# Designing an antibody against Ethylene-overproduction protein 1-like

The target was Ethylene-overproduction protein 1-like, from Pentapetalae: MDDHKEAEAIAELTKVISFKPDLQLLHLRAASYDSMGDLTSTIRDCEAALCLDSSHTDTLDLYQKVQQRAKEQLPT

The starting antibody Fv, numbered sequentially along each chain, was: VH: EVQLVESGGGLVQPGGSLRLSCAASGFDIDDGAMHWVRQAPGKGLEWVASIILEFGLTYYADSVKGRFTISADTSKNTAYLQMNSLRAEDTAVYYCARDFFPFTLFVNFEYWGQGTLVTVSS VL: DIQMTQSPSSLSASVGDRVTITCRASQSIYFFVAWYQQKPGKAPKLLIYSGDYLQSGVPSRFSGSRSGTDFTLTISSLQPEDFATYYCQQNRNRQGTFGEGTKVEIK

Folding the sequences together gives this model.
Amino acid sequence: MDDHKEAEAIAELTKVISFKPDLQLLHLRAASYDSMGDLTSTIRDCEAALCLDSSHTDTLDLYQKVQQRAKEQLPT
Amino acid sequence: EVQLVESGGGLVQPGGSLRLSCAASGFDIDDGAMHWVRQAPGKGLEWVASIILEFGLTYYADSVKGRFTISADTSKNTAYLQMNSLRAEDTAVYYCARDFFPFTLFVNFEYWGQGTLVTVSS
Amino acid sequence: DIQMTQSPSSLSASVGDRVTITCRASQSIYFFVAWYQQKPGKAPKLLIYSGDYLQSGVPSRFSGSRSGTDFTLTISSLQPEDFATYYCQQNRNRQGTFGEGTKVEIK
């Protein structure tokens, strides 16, 4: 998916999430940030989603994946 | 270079108090979580307390809840463990540890200090 | 509360042996497991995080694996510098509970 579509999706999700936080929408926004390589935003949305449902498998999988990449790419 | 340096350990009588310090360098403690882990002589590792500075959240092991307080001074980049009502079973080497930024929900102790010995004895 | 049951408590092995150390979690913790090595008089050192990711600078002879609530640290070919005590740690509930440790002695 190209970055224009991800940015448009993030903008629409942010409008809805700002009105009412939702597990599925937070996960979708995390996945969109991940596709764009925005590791910090991915982590924040994963953690917000896991606070709503600590067992959400798709979010757990994304969160695990982003841990390794963040340790490789983000500053100490 | 990431470094953590504990200090403030020593000999104290039961019922006494000590404050441990963990001076951090090479990173900003605001960006993640700081932890205390202890190890009694000849025993295994025991998690003691955590602070997540971004959210102001603190967590404690049941064995120390109500007696110990974790805190931090971000202007000094230093975490603290205030230990009150000390007991013989609190005798241990106390380590501070840091998880990797920016994770705050689930933790891996990536960096450790050298430890400071607390001995609680008459 | 989540308990981590680690076994064995100690073992003796020769250089070159394959060594396995097991932890069992009292409930599902997904990949929220880390493994640490501690040498006498030193702080612990992180070896494995998120169940099976190898920490930077750790030799590739170390690996982690998971089957349900059973977690395994494997040393594929034991070296003299691997004399140490090893700890598993769950971190699913923010409390960082450790197993009891496994002391590995070189014959």

All structures and binding effects here were computed, not measured, and may be mistaken.

## CDR-H3 and the light chain loops

The first candidate combined heavy F103G with light R92L. Heavy Phe103 had packed against the target's Ile43, Tyr63, Val66, Gln67 and Ala70, while light Arg92 hydrogen-bonded to the backbone of target Ser54. The pair was predicted to be very detrimental to binding, and no reliable pose emerged. Losing the ring, the hydrogen bond or both could have been responsible.

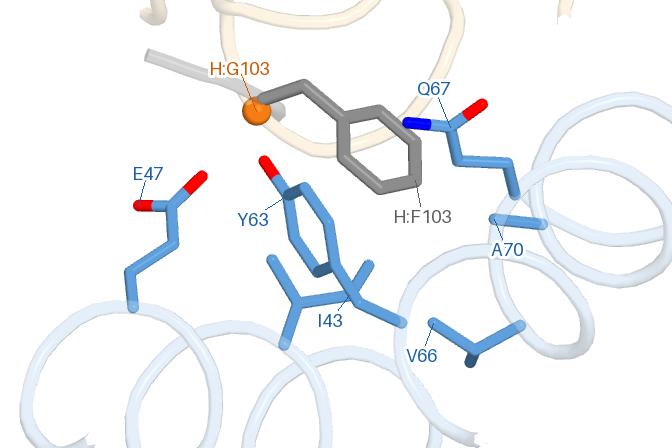
Heavy F103G overlaid on the earlier pose near target Ile43, Tyr63 and Val66, with the old side chain gray, the new orange and the target blue. Dashes in these pictures mark polar contacts in a single prediction; the text counts only contacts that most of the models share.

Next came heavy F103S with heavy T104I, replacing the same ring and a threonine that hydrogen-bonded to target Glu47 through both backbone and side chain. With these introduced, the modelled complex was weaker and its geometry uncertain. Serine offers little nonpolar surface and isoleucine lacks a hydroxyl, so either could have contributed.

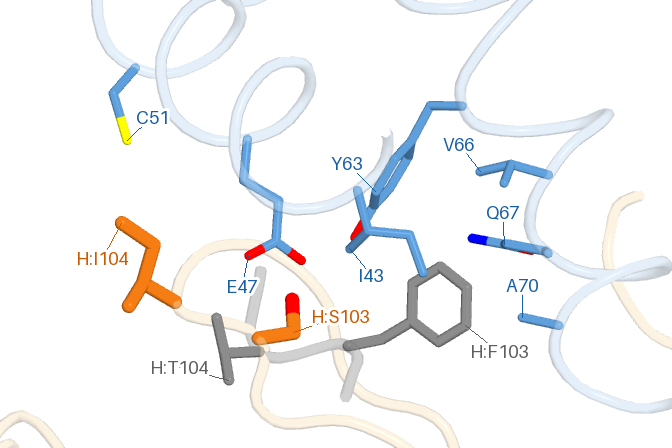
Heavy F103S and T104I overlaid on the earlier pose, with target Ile43, Glu47 and Tyr63.

Heavy T104V changed that Glu47 partner again, alongside light R94K, where the arginine only grazed target Cys51. This variant showed much poorer predicted binding and could not be placed reliably. Valine resembles threonine in shape but cannot donate a side-chain hydrogen bond, a plausible cost that was not separable from the lysine's effect.

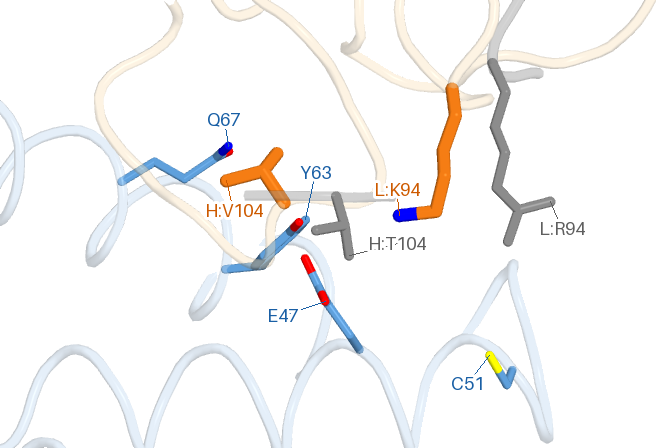
Heavy T104V and light R94K, with target Glu47 and Cys51.

Heavy L105K was paired with light Y30G. The leucine had rested on target Glu47 and Leu50, with a backbone hydrogen bond to Glu47, and the tyrosine on target Leu60. The variant was predicted to be a far worse binder than the running best, with no dependable pose. Both mutations disturbed packing against target leucines, perhaps explaining the drop.

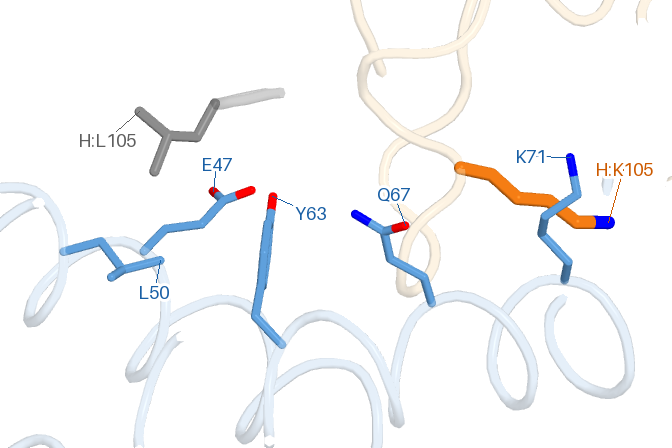
Heavy L105K overlaid on the earlier pose, with target Glu47, Leu50 and Tyr63.

## CDR-H3 around Phe103

Heavy P102L and heavy F106S replaced a proline touching target Ile43 and a phenylalanine lying against target Leu50 and Tyr63. Together they were judged likely to benefit binding, and both were carried forward in the new running best. Heavy Leu102 kept the Ile43 contact and added a backbone hydrogen bond to target Arg44. Heavy Ser106 still touched Tyr63 and hydrogen-bonded to target Gln67, while heavy Leu105 now reached Tyr63 too. Replacing proline frees a backbone amide, and the small serine may have let the loop settle, but neither was tested alone.

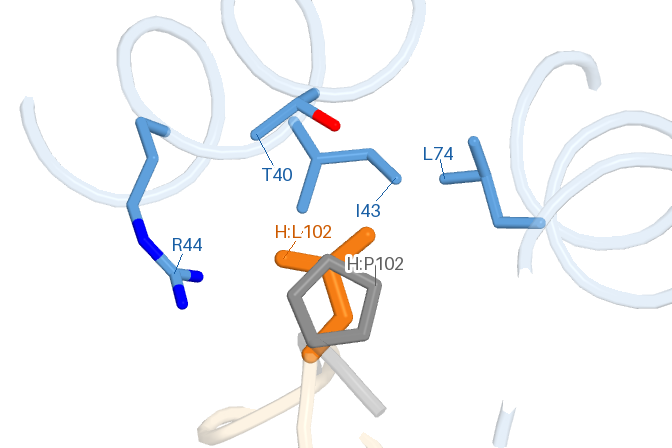
Heavy P102L, with target Thr40, Ile43 and Arg44.

## The surface around target Tyr63 and Gln64

The next candidate joined heavy L105F to light Y53R. Heavy Leu105 lay against target Glu47, Leu50 and Tyr63. Light Tyr53, in CDR-L2, packed on target Gln64 and Gln68 and hydrogen-bonded to the Gln64 backbone. With both mutations, the computed complex was much weaker and had no trustworthy pose. Crowding by phenylalanine and loss of the tyrosine's flat face were both possible causes.

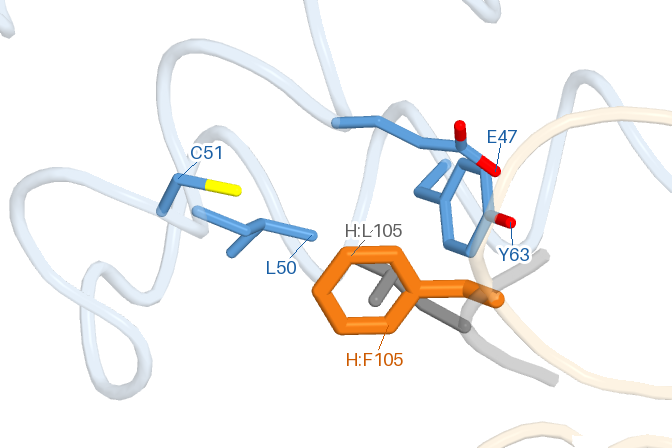
Heavy L105F, with target Glu47, Leu50 and Tyr63.

Light F31N altered a CDR-L1 ring that covered target Leu60, Tyr63 and Gln64. The variant showed far poorer predicted binding, without a convincing placement. A small polar amide probably could not replace the ring against the leucine and tyrosine.

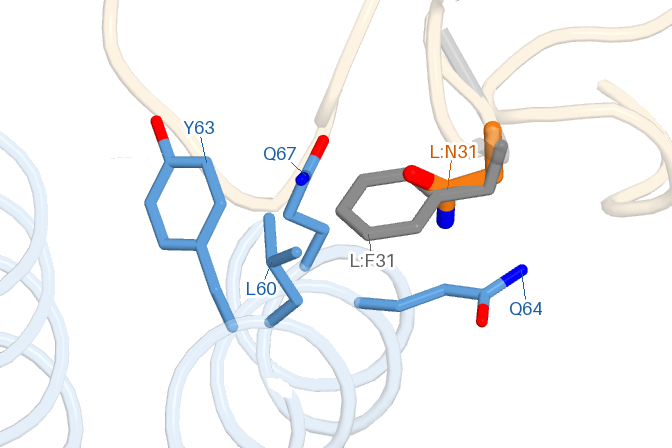
Light F31N overlaid on the earlier pose, with target Leu60, Tyr63 and Gln64.

Heavy L105M and light F31R then changed two residues that both touched target Tyr63. This candidate was modelled as a much worse binder than the running best, and its pose was unresolved. Methionine preserves a nonpolar side chain, making arginine the more drastic change, though the pairing could not assign blame.

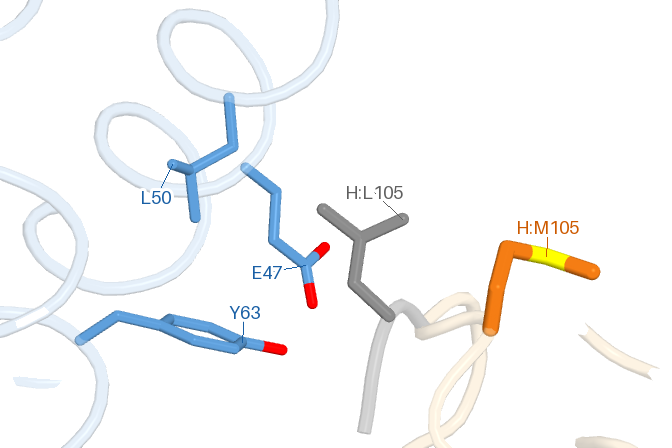
Heavy L105M overlaid on the earlier pose, with target Glu47, Leu50 and Tyr63.

## CDR-H3 beside target Gln67 and Glu47

Heavy N108I replaced an asparagine that just brushed target Gln67. It was expected to be roughly neutral for binding and was not kept. The isoleucine made no consistent target contact, suggesting that little had been at stake.

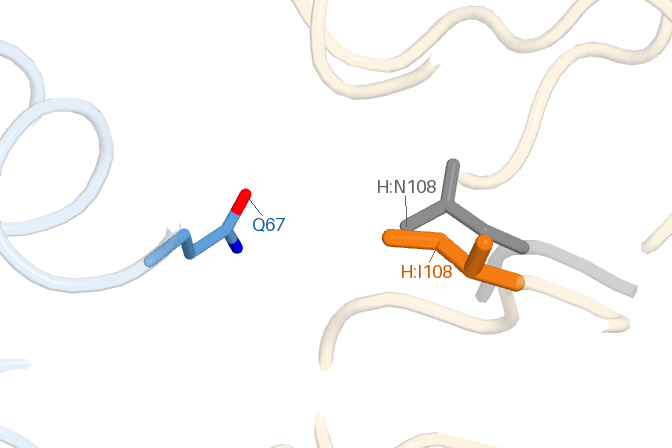
Heavy N108I, with target Gln67.

Heavy T104I, now alone, revisited the threonine with two hydrogen bonds to target Glu47. Once it was introduced, the predicted complex was weaker. Isoleucine kept the backbone bond and packed against Glu47, but the side-chain bond was gone. New contacts elsewhere, from heavy Val2 and Phe100 to target Pro75 and from heavy Asn108 to target Lys71, did not compensate. The carboxylate apparently preferred a hydroxyl neighbor, consistent with the earlier isoleucine and valine candidates.

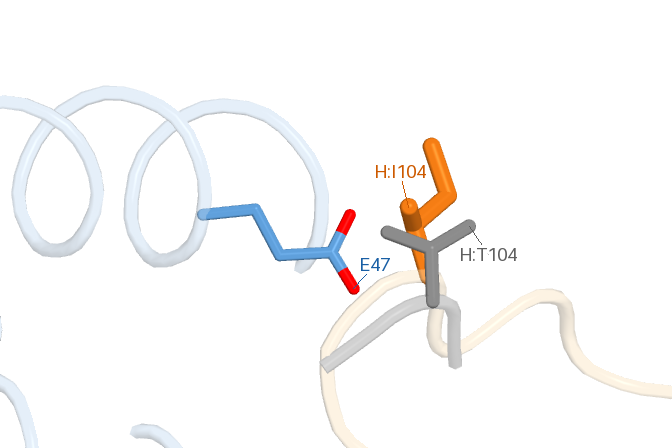
Heavy T104I, with target Glu47.

## CDR-L1 and CDR-H1

Light F31R by itself exchanged the ring on target Leu60, Tyr63 and Gln64 for a charged chain. It showed much poorer computed binding, and no credible pose was found. As with asparagine, lost aromatic packing was the likely reason. This mutation could also have accounted for the drop when paired with heavy L105M.

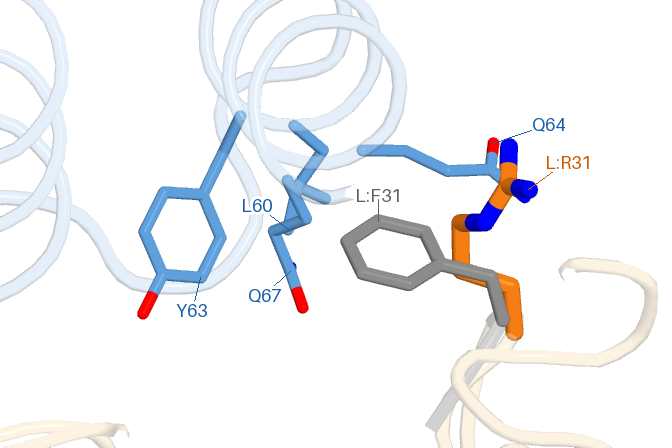
Light F31R overlaid on the earlier pose, with target Leu60, Tyr63 and Gln64.

Heavy G32Y placed a large side chain at a CDR-H1 position with no lasting target contact. The variant was predicted to be a better binder than the running best and took its place. Heavy Tyr32 hydrogen-bonded to the backbone of Thr76, at the end of the target chain, and heavy Phe101 gained contact with target Pro75. The tyrosine's reach probably extended the interface along this tail.

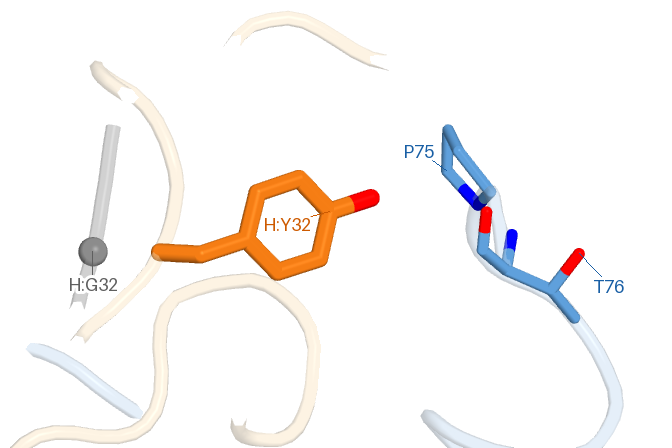
Heavy G32Y, with target Pro75 and Thr76.

## The center of the interface

Heavy F103G, this time alone, removed the ring nestled among target Ile43, Tyr63, Val66, Gln67 and Ala70. It was likely detrimental to binding, relative to the running best. Glycine only skimmed target Ile43 and Glu47, and the pose shifted. Heavy Phe101 moved from target Leu74 to Tyr63 and Gln67, heavy Tyr32 traded its Thr76 bond for packing on Leu74, and a salt bridge between heavy Glu54 and target Arg44 broke. The ring seemed to have anchored the wider arrangement.

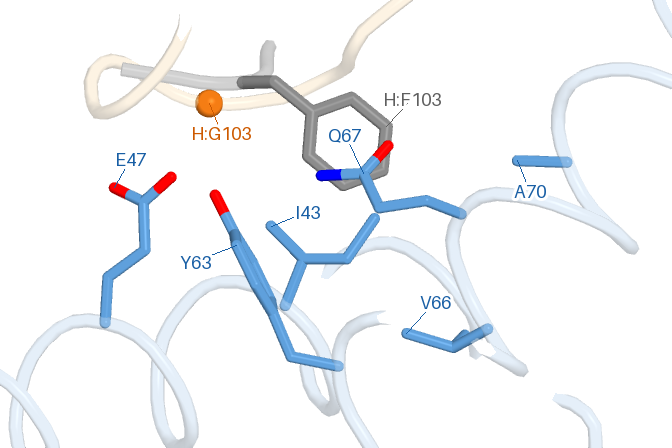
Heavy F103G, with target Ile43, Tyr63, Val66, Gln67 and Ala70.

Another candidate combined heavy F103G, removing that anchor, with light R94G, removing a glancing contact with target Cys51. With both introduced, the modelled complex was weaker. Heavy Gly103 made only faint contacts and light Gly94 no stable ones. Heavy Phe55 picked up target Thr40 and Arg44, but the Thr76 bond and Arg44 salt bridge again disappeared. The missing ring was probably explanation enough.

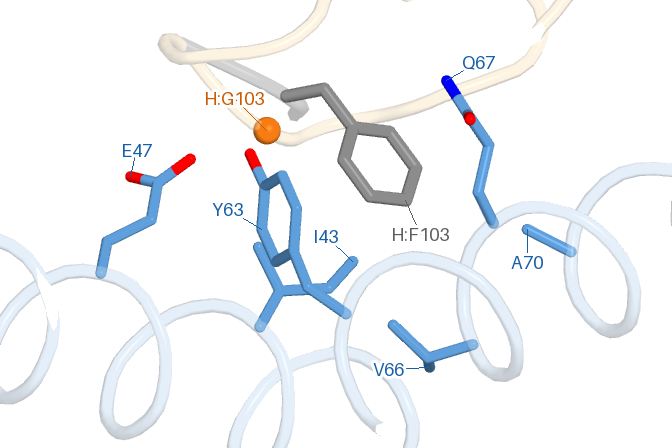
Heavy F103G, with target Ile43, Glu47 and Tyr63.

Heavy T104I with light F31R changed both the hydroxyl facing target Glu47 and the ring over target Leu60, Tyr63 and Gln64. The variant showed far poorer predicted binding. Heavy Ile104 retained only its backbone bond, and light Arg31 touched only Gln64. Heavy Phe101 left target Pro75 for Leu39, Ile43 and Ala70, and the Thr76 bond and Arg44 salt bridge were lost. Each mutation had been unfavorable alone, so both probably contributed.

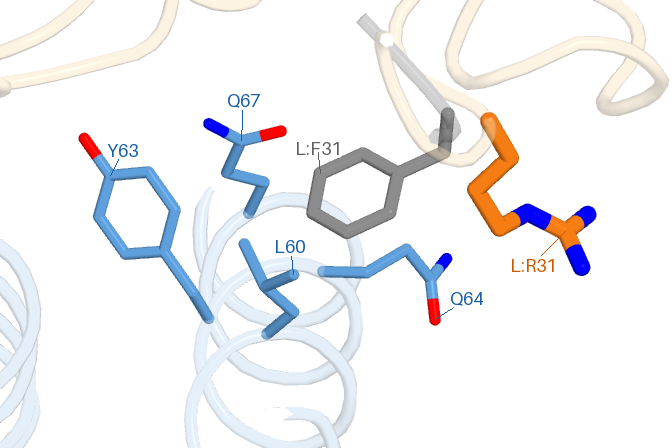
Light F31R, with target Leu60, Tyr63 and Gln64.

## What the target wants from a binder

The best design carried heavy G32Y, P102L and F106S. It was predicted to bind far better than the start, with moderate confidence in its interface.

Its sequence was: VH: EVQLVESGGGLVQPGGSLRLSCAASGFDIDDYAMHWVRQAPGKGLEWVASIILEFGLTYYADSVKGRFTISADTSKNTAYLQMNSLRAEDTAVYYCARDFFLFTLSVNFEYWGQGTLVTVSS VL: DIQMTQSPSSLSASVGDRVTITCRASQSIYFFVAWYQQKPGKAPKLLIYSGDYLQSGVPSRFSGSRSGTDFTLTISSLQPEDFATYYCQQNRNRQGTFGEGTKVEIK

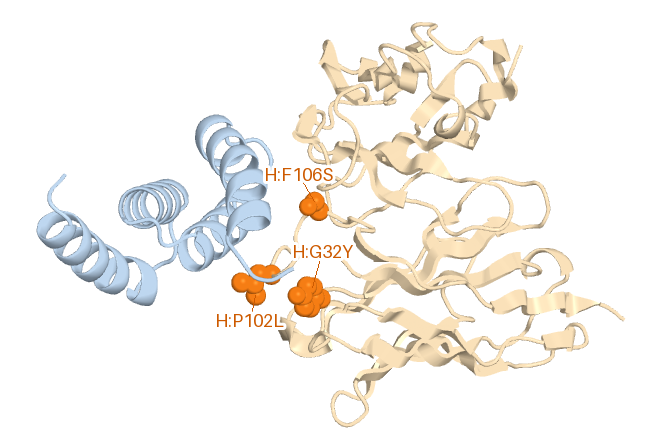
The final complex, with the target pale blue, the binder pale orange and side chains differing from the start as orange spheres.

The predictions favored two aromatic anchors: heavy Phe103 between the target's helices, and light Phe31 over target Leu60, Tyr63 and Gln64. They also favored a hydroxyl at heavy 104 facing target Glu47, and tyrosine at heavy 32 reaching target Thr76. Heavy Leu102 and Ser106 were favored as a pair, although in the final model Leu102 packed on target Thr40 and Ser106 had no clear contact.

Heavy Leu105 and light Tyr30, Tyr53 and Arg92 also met the target, but were changed only in pairs, leaving their own requirements uncertain. The salt bridges from heavy Glu54 to target Arg44 and from heavy Glu110 to target Lys71 were never tested directly.

The predictions argued against shrinking heavy Phe103, putting polar or charged side chains at light 31, and giving up the heavy 104 hydroxyl for a nonpolar group.